# Tuning an antibody against a peptidyl-prolyl isomerase

The target is a peptidyl-prolyl cis-trans isomerase from Leyella lascolaii, possibly one domain of it: MNRKEVYRRQNESFMARMADGEGVRELEGGVLYKVLAEGSGSVVAGPRSIVTVHYTGTLVSGTVFDDSRVRPCPEAFRVDTLIEGLRTALCHMRSGDRWQVFVPWQKGYGRKASGDIPGCSALVFDIELINVE

The starting binder is an antibody Fv: VH: DVQLQESGPSLVKPSQTLSLTCSVTGDSISRNYWSWIRKFPGNRLEYMGYVLTSGDTLYNPSLKSRISITRDTSKNQYYLDLNSVTTEDTATYYCANIPLQYWGQGTLVTVSA VL: DIVLTQSPATLSVTPGNSVSLSCRASQSVDSALHWYQQKSHESPRLLIKAASTRMSGIPSRFSGSGSGTDFTLSINSVETEDFGMYFCQQSFLFPTTFGGGTKLEIK

Computed backbone of the complex, before any changes:
Amino acid sequence: MNRKEVYRRQNESFMARMADGEGVRELEGGVLYKVLAEGSGSVVAGPRSIVTVHYTGTLVSGTVFDDSRVRPCPEAFRVDTLIEGLRTALCHMRSGDRWQVFVPWQKGYGRKASGDIPGCSALVFDIELINVE
Amino acid sequence: DVQLQESGPSLVKPSQTLSLTCSVTGDSISRNYWSWIRKFPGNRLEYMGYVLTSGDTLYNPSLKSRISITRDTSKNQYYLDLNSVTTEDTATYYCANIPLQYWGQGTLVTVSA
Amino acid sequence: DIVLTQSPATLSVTPGNSVSLSCRASQSVDSALHWYQQKSHESPRLLIKAASTRMSGIPSRFSGSGSGTDFTLSINSVETEDFGMYFCQQSFLFPTTFGGGTKLEIK
């Protein structure tokens, strides 16, 4: 089994393990989440919504590939500009929610490397939805 | 600045459970991911595993089912339990954040009858 | 697991001279290779992340290079405070692994 296939299988095995975690739930496309804190908002984001978030993104190995929390302000994004797995999660979140989100590689960056993220990477997010406009 | 400090017994008997505490100051443990690493005599380092903000864990397969990493967010502490120890578990144990930038001072644990 | 082999095991140098420390991975780790310094009775200190990114507060005489399987930590004009152990670490494949270390000592 070549190096890329070993990497892919480890990332898929990670997703399978997280799916068995207590309180972990599944969304469309195999996106998984666990609620860390519940918000009180009532607005749910759509594809054209602008969300304000804090997030930390890591690989299975523990490598941090992005972290808004080391910057002074939360980040604003239009939902439809984000990777599919984040779009899926954010469209189920309410303002004030903080989730641990697990994105399978098919709903992340796919088979092709993206910067420091290897192809076939599962993505682990700790994401806090601050506001939906 | 984030600071980490290991604490626990320095001597553990074979077959017992090694239990260590990492006390964290300067950050909330609920906002980061946390690791345990050990350094054997002879300078060999071994990554033991980590815990996510969700409380879910990933462990080095070399430790099989002997390892447990847990947290108490109200005390801002996280813990290592290593079951059924042998003299081969004698090492200096470190707690650290992910991505292994902030490390504790390390605590030597000797496993001996 | 990915094995990291560091060479030489011991490197003796006169302060002011430059050195290079080698880390070789048993398979490609892309750029997910990191360098640590550990002095006697201290915890490891992260110097270089992702093969070549120097951490804040690390002197510019430290630099890292390489990708794939062959990596180098360079120290230009070694200072007396640089003596100690140096470890490489890969974070490509879990479990993350460390090299056996290179001891940098005064000649």

Heavy- and light-chain residues carry the prefixes H: and L:, while target residues have none. Numbering is sequential along each chain.

At the site, the light chain meets helical residues R3, V6, Y7 and Q10. The heavy chain covers helical F14 and M18, plus strands bearing K34, T58, R98, Q100, F102 and D126. Both chains reach the loop from V60 to T63.

All structures and binding effects here are computed predictions, not experimental measurements.

## Trial 1: H:S54G

What happens when H:S54G removes a CDR-H2 side chain? The design ranks about the same. Glycine gives up serine's hydrogen bond and packing with Q100 but retains the backbone bonds to K34 and Q100, suggesting the hydroxyl is dispensable. The starting design remains the current lead.

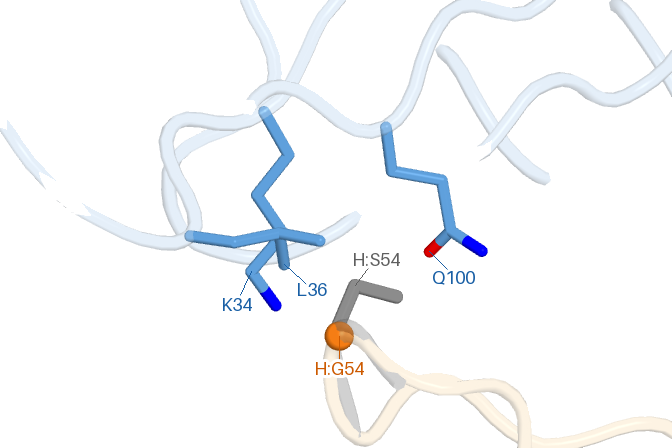
H:S54G beside K34, L36 and Q100, with the old side chain gray, the new orange and the target blue. Throughout, dashed lines are the polar contacts of just the one model drawn; a bond that most other predictions lack is treated as absent in the text.

## Trial 2: H:Y33R

How does H:Y33R fare in CDR-H1? It ranks far worse. Tyrosine rests against T58 and hydrogen-bonds to Q100, whereas the arginine variant has no reliable modelled pose. A flexible, charged side chain may substitute poorly for that packing.

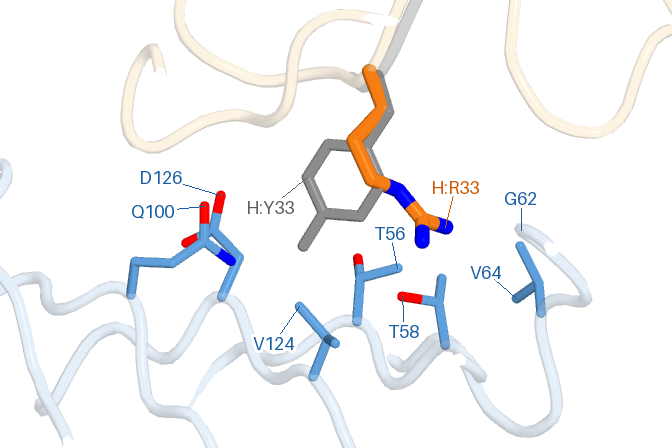
H:Y33R overlaid on the earlier pose, near T58, G62 and Q100.

## Trial 3: H:T53I/L:S28G

What does the pair H:T53I/L:S28G do? It comes out far behind in the prediction. Isoleucine lacks the hydroxyl for threonine's bonds to Q100 and D126, and glycine removes a side chain beside R3. The new arrangement is uncertain, and either mutation could be responsible.

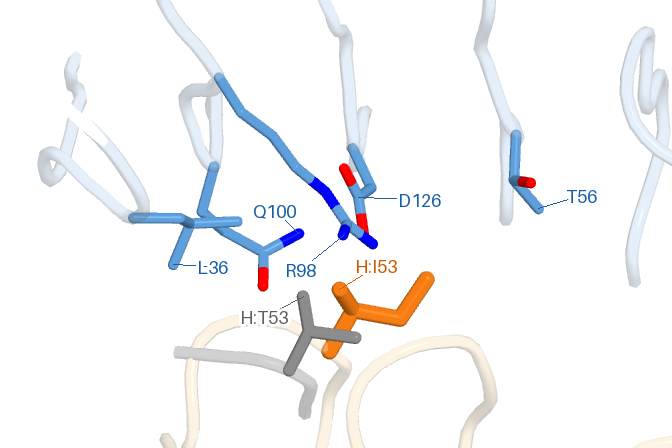
H:T53I overlaid on the earlier pose, near R98, Q100 and D126.

## Trial 4: H:T53P

And proline at the same position, H:T53P? This ranks better and becomes the current lead. Proline loses both of threonine's hydrogen bonds and only grazes L36, R98, Q100 and D126. Nearby, H:Y33 switches its hydrogen bond from Q100 to T58 and settles against G62, while H:L52 loses some packing.

These contacts do not readily explain the gain. Proline restricts the backbone, so it may hold CDR-H2 in a suitable shape.

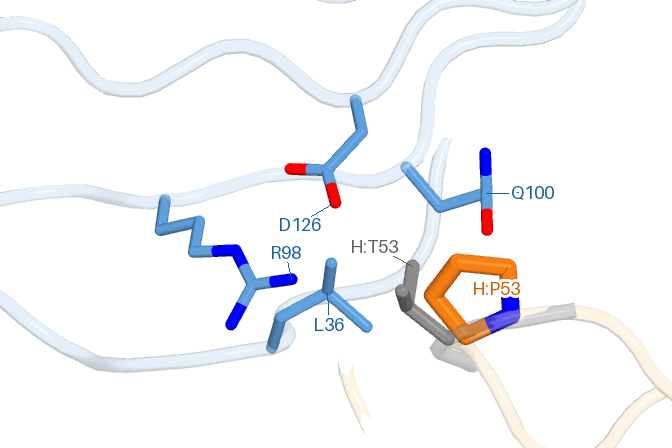
H:T53P beside L36, R98, Q100 and D126.

## Trial 5: H:S30G

Does H:S30G in CDR-H1 make a difference? Predicted affinity is essentially unchanged, so serine stays. This position bonds to R98 through its backbone, which glycine also does.

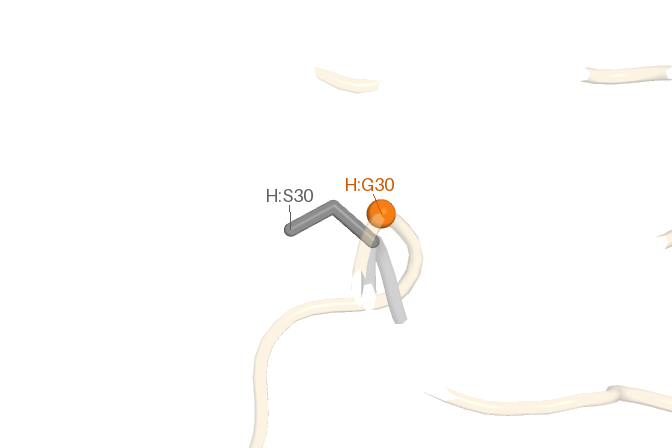
H:S30G, with no target residue close enough to draw.

## Trial 6: L:S28E/L:L93F

What follows from the light-chain pair L:S28E/L:L93F? The design is predicted to bind more tightly, and both mutations join the current lead. In CDR-L1, glutamate keeps the backbone bond and packing that serine makes with R3 by this stage, with no salt bridge evident. In CDR-L3, phenylalanine preserves leucine's contacts with V6, Y7 and Q10 and also reaches R3.

Broader helix coverage and a negative charge near arginine could each help, but the trial cannot separate them.

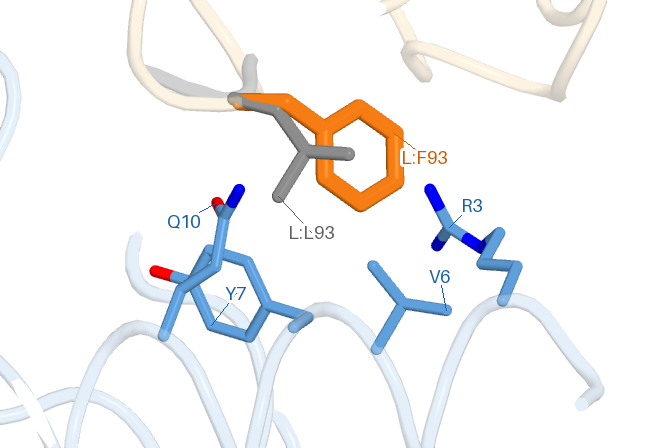
L:L93F beside R3, V6, Y7 and Q10.

## Trial 7: H:S54N

Where does H:S54N, an amide for a hydroxyl, land? Far behind in the prediction. Asparagine retains the contacts with K34 and Q100 and even adds a hydrogen bond to Q100. Elsewhere, however, H:T57 loses a bond to R17, L:S91 its bond to S61, and L:F92 its packing with R3. Accommodating the larger side chain may shift the whole binder.

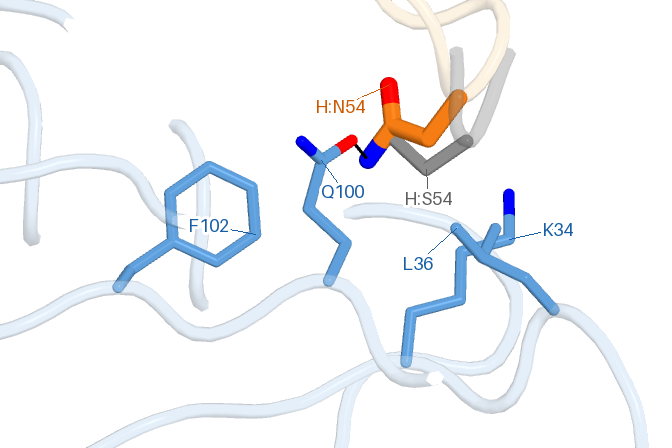
H:S54N beside K34, L36, Q100 and F102.

## Trial 8: H:Y33I/H:D56L

What about two aliphatic replacements, H:Y33I/H:D56L? Together they are expected to enhance affinity, and both are carried forward. Isoleucine still lies against T58, though without tyrosine's hydrogen bond or G62 contact. Aspartate touches M18 and forms a salt bridge with K34; leucine trades that bridge for packing across M18, G21, V24, K34 and F102. H:L52 and H:S54 also regain contacts with Q100.

Covering this largely nonpolar patch plausibly outweighs the lost charge pair, although neither mutation is tested alone.

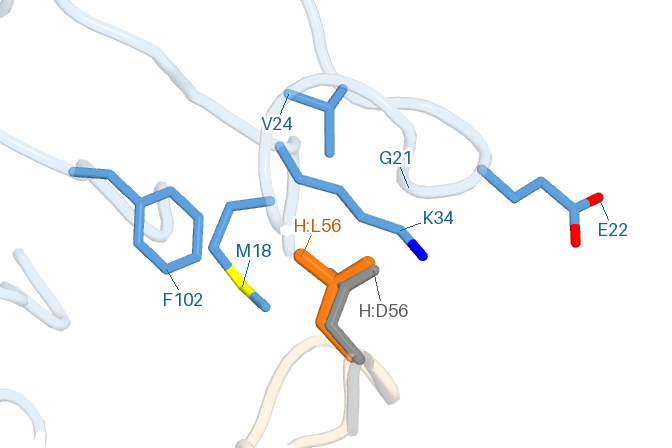
H:D56L among M18, G21, V24, K34 and F102.

## Trial 9: H:Y50K/H:L56K

How do two lysines, H:Y50K/H:L56K, suit CDR-H2? They rank far worse than the current lead, and the complex cannot be modelled with confidence. The mutations remove the tyrosine bonded to V60's backbone and the leucine on the nonpolar patch. Positive charge near K34 may add to the cost.

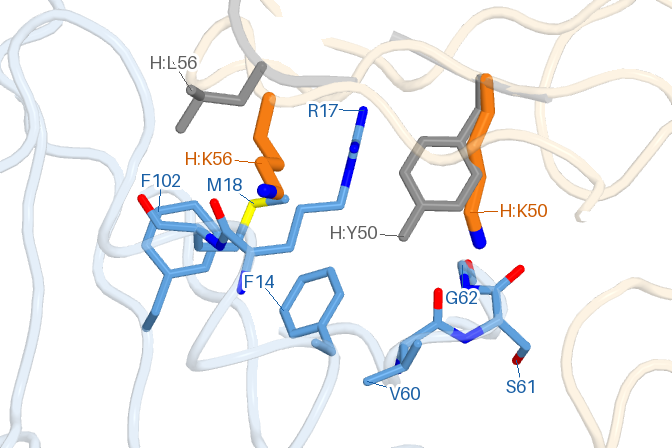
H:Y50K/H:L56K overlaid on the earlier pose, near F14, M18, V60 and F102.

## Trial 10: L:E28Q/L:F94L

What is the effect of L:E28Q/L:F94L? The pair is expected to reduce affinity sharply. The original residues make backbone bonds to R3 and Q10 respectively, which could in principle survive, yet no dependable pose emerges. Lost charge or altered CDR-L3 shape might matter, but the contacts leave the cause open.

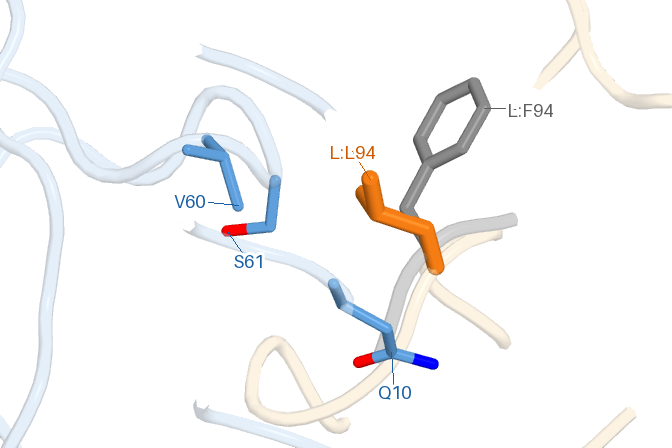
L:F94L beside Q10, V60 and S61.

## Trial 11: H:S54Y/L:E28W

How do the aromatics of H:S54Y/L:E28W perform? This variant is predicted to bind much more weakly, and its placement is unclear. Serine sits against K34 and Q100, and glutamate against R3. A bulky ring could disturb either spot.

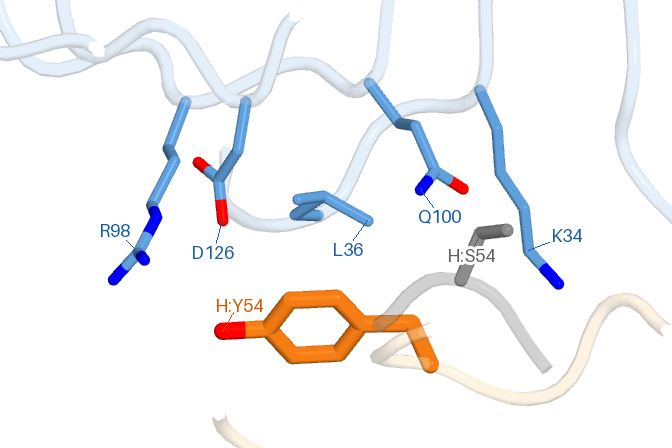
H:S54Y beside K34, L36, R98 and Q100.

## Trial 12: H:L52Y

What does H:L52Y bring to CDR-H2? A far worse ranking. Leucine nestles against Q100 and F102, and tyrosine may be too long or polar for that space. Without a trustworthy structure, this remains an inference.

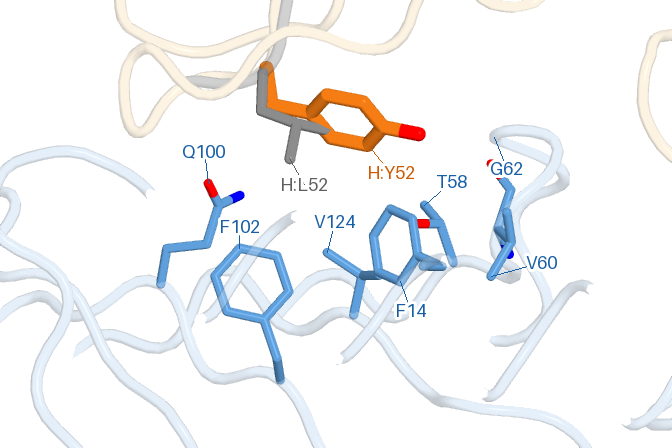
H:L52Y overlaid on the earlier pose, near F14, Q100 and F102.

## Trial 13: L:E28Y

What if L:E28Y changes the glutamate alone? The design comes out far behind in the prediction, with no convincing binding arrangement. Glutamate lies against R3, so losing its complementary charge or adding a ring's bulk could explain the drop.

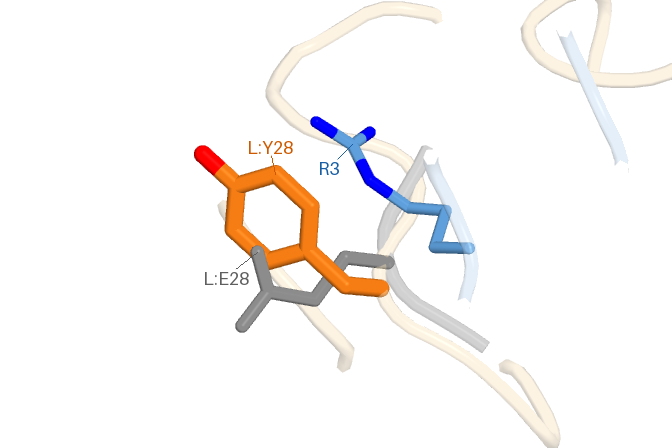
L:E28Y overlaid on the earlier pose, near R3.

## Trial 14: H:Y50I/L:S91G

How do the smaller residues of H:Y50I/L:S91G compare? They rank far worse. Glycine keeps the backbone bond to S61, but isoleucine loses tyrosine's bond to V60 and finds no lasting contact. Bonds from H:T57 to R17 and L:E28 to R3 also disappear. The missing tyrosine seems the likelier cause, though it is not isolated.

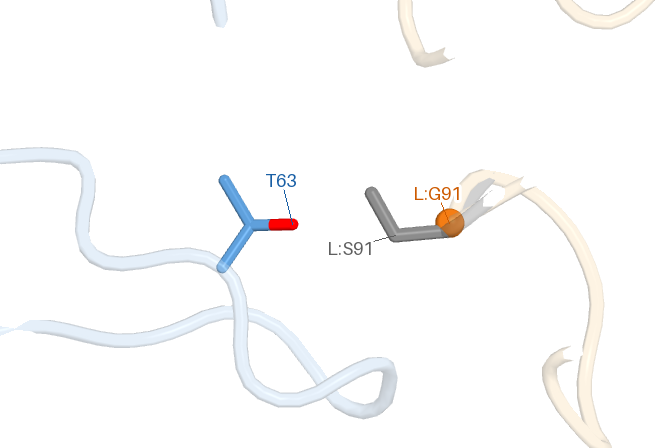
L:S91G beside T63.

## Trial 15: H:S54L

And a nonpolar side chain, H:S54L? Much weaker binding is predicted, with no well-defined pose. Leucine cannot make serine's side-chain bond to Q100, but neither can the tolerated glycine. Crowding against K34 and Q100 better fits all the replacements tried here.

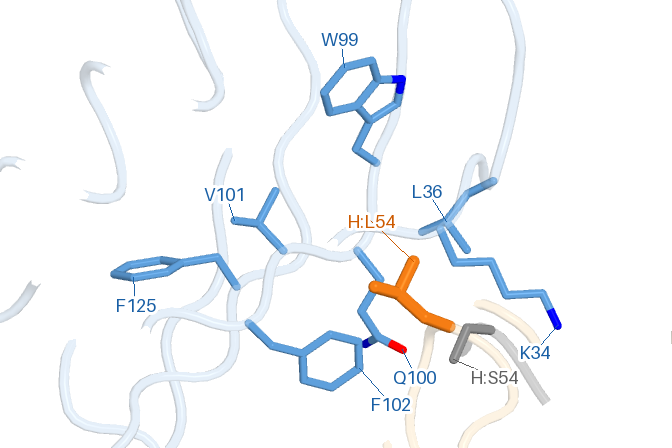
H:S54L overlaid on the earlier pose, near K34, L36, Q100 and F102.

## The final design

The best design comes from trial 8, carries H:Y33I/H:T53P/H:D56L/L:S28E/L:L93F, and ranks far better than the start, with a confidently modelled interface.

Its sequence is: VH: DVQLQESGPSLVKPSQTLSLTCSVTGDSISRNIWSWIRKFPGNRLEYMGYVLPSGLTLYNPSLKSRISITRDTSKNQYYLDLNSVTTEDTATYYCANIPLQYWGQGTLVTVSA VL: DIVLTQSPATLSVTPGNSVSLSCRASQEVDSALHWYQQKSHESPRLLIKAASTRMSGIPSRFSGSGSGTDFTLSINSVETEDFGMYFCQQSFFFPTTFGGGTKLEIK

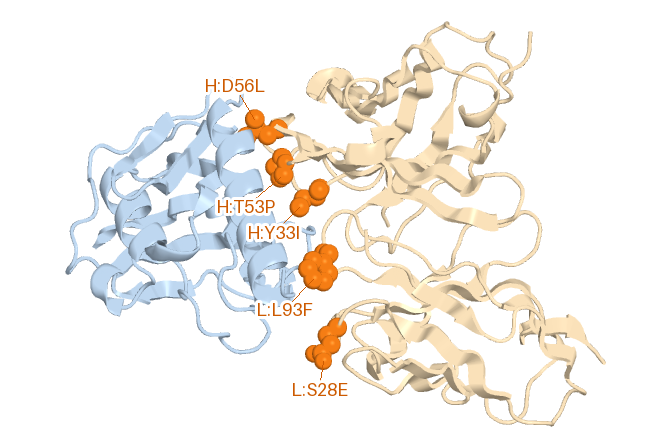
The final complex, with the target pale blue, the binder pale orange and the mutated side chains as orange spheres.

## What this target wants

The predictions favor a closely fitted CDR-H2: leucine at H:52 against Q100 and F102, proline at H:53, and a small residue at H:54 whose backbone bonds to K34 and Q100. They favor leucine at H:56 on the M18, V24 and F102 patch, paired with isoleucine at H:33 on T58. Tyrosine at H:50 appears worth keeping for its bond to V60, while H:T57 and H:L58 engage R17 and F14.

On the light chain, they favor glutamate at L:28 together with phenylalanine at L:93. These surround R3 alongside L:F92 and the salt bridge from L:D30.

The predictions argue against side chains larger than serine at H:54, tyrosine at H:52 or L:28, arginine at H:33, and paired lysines at H:50 and H:56. Overall, they appear to reward fit and nonpolar coverage more than extra hydrogen bonds.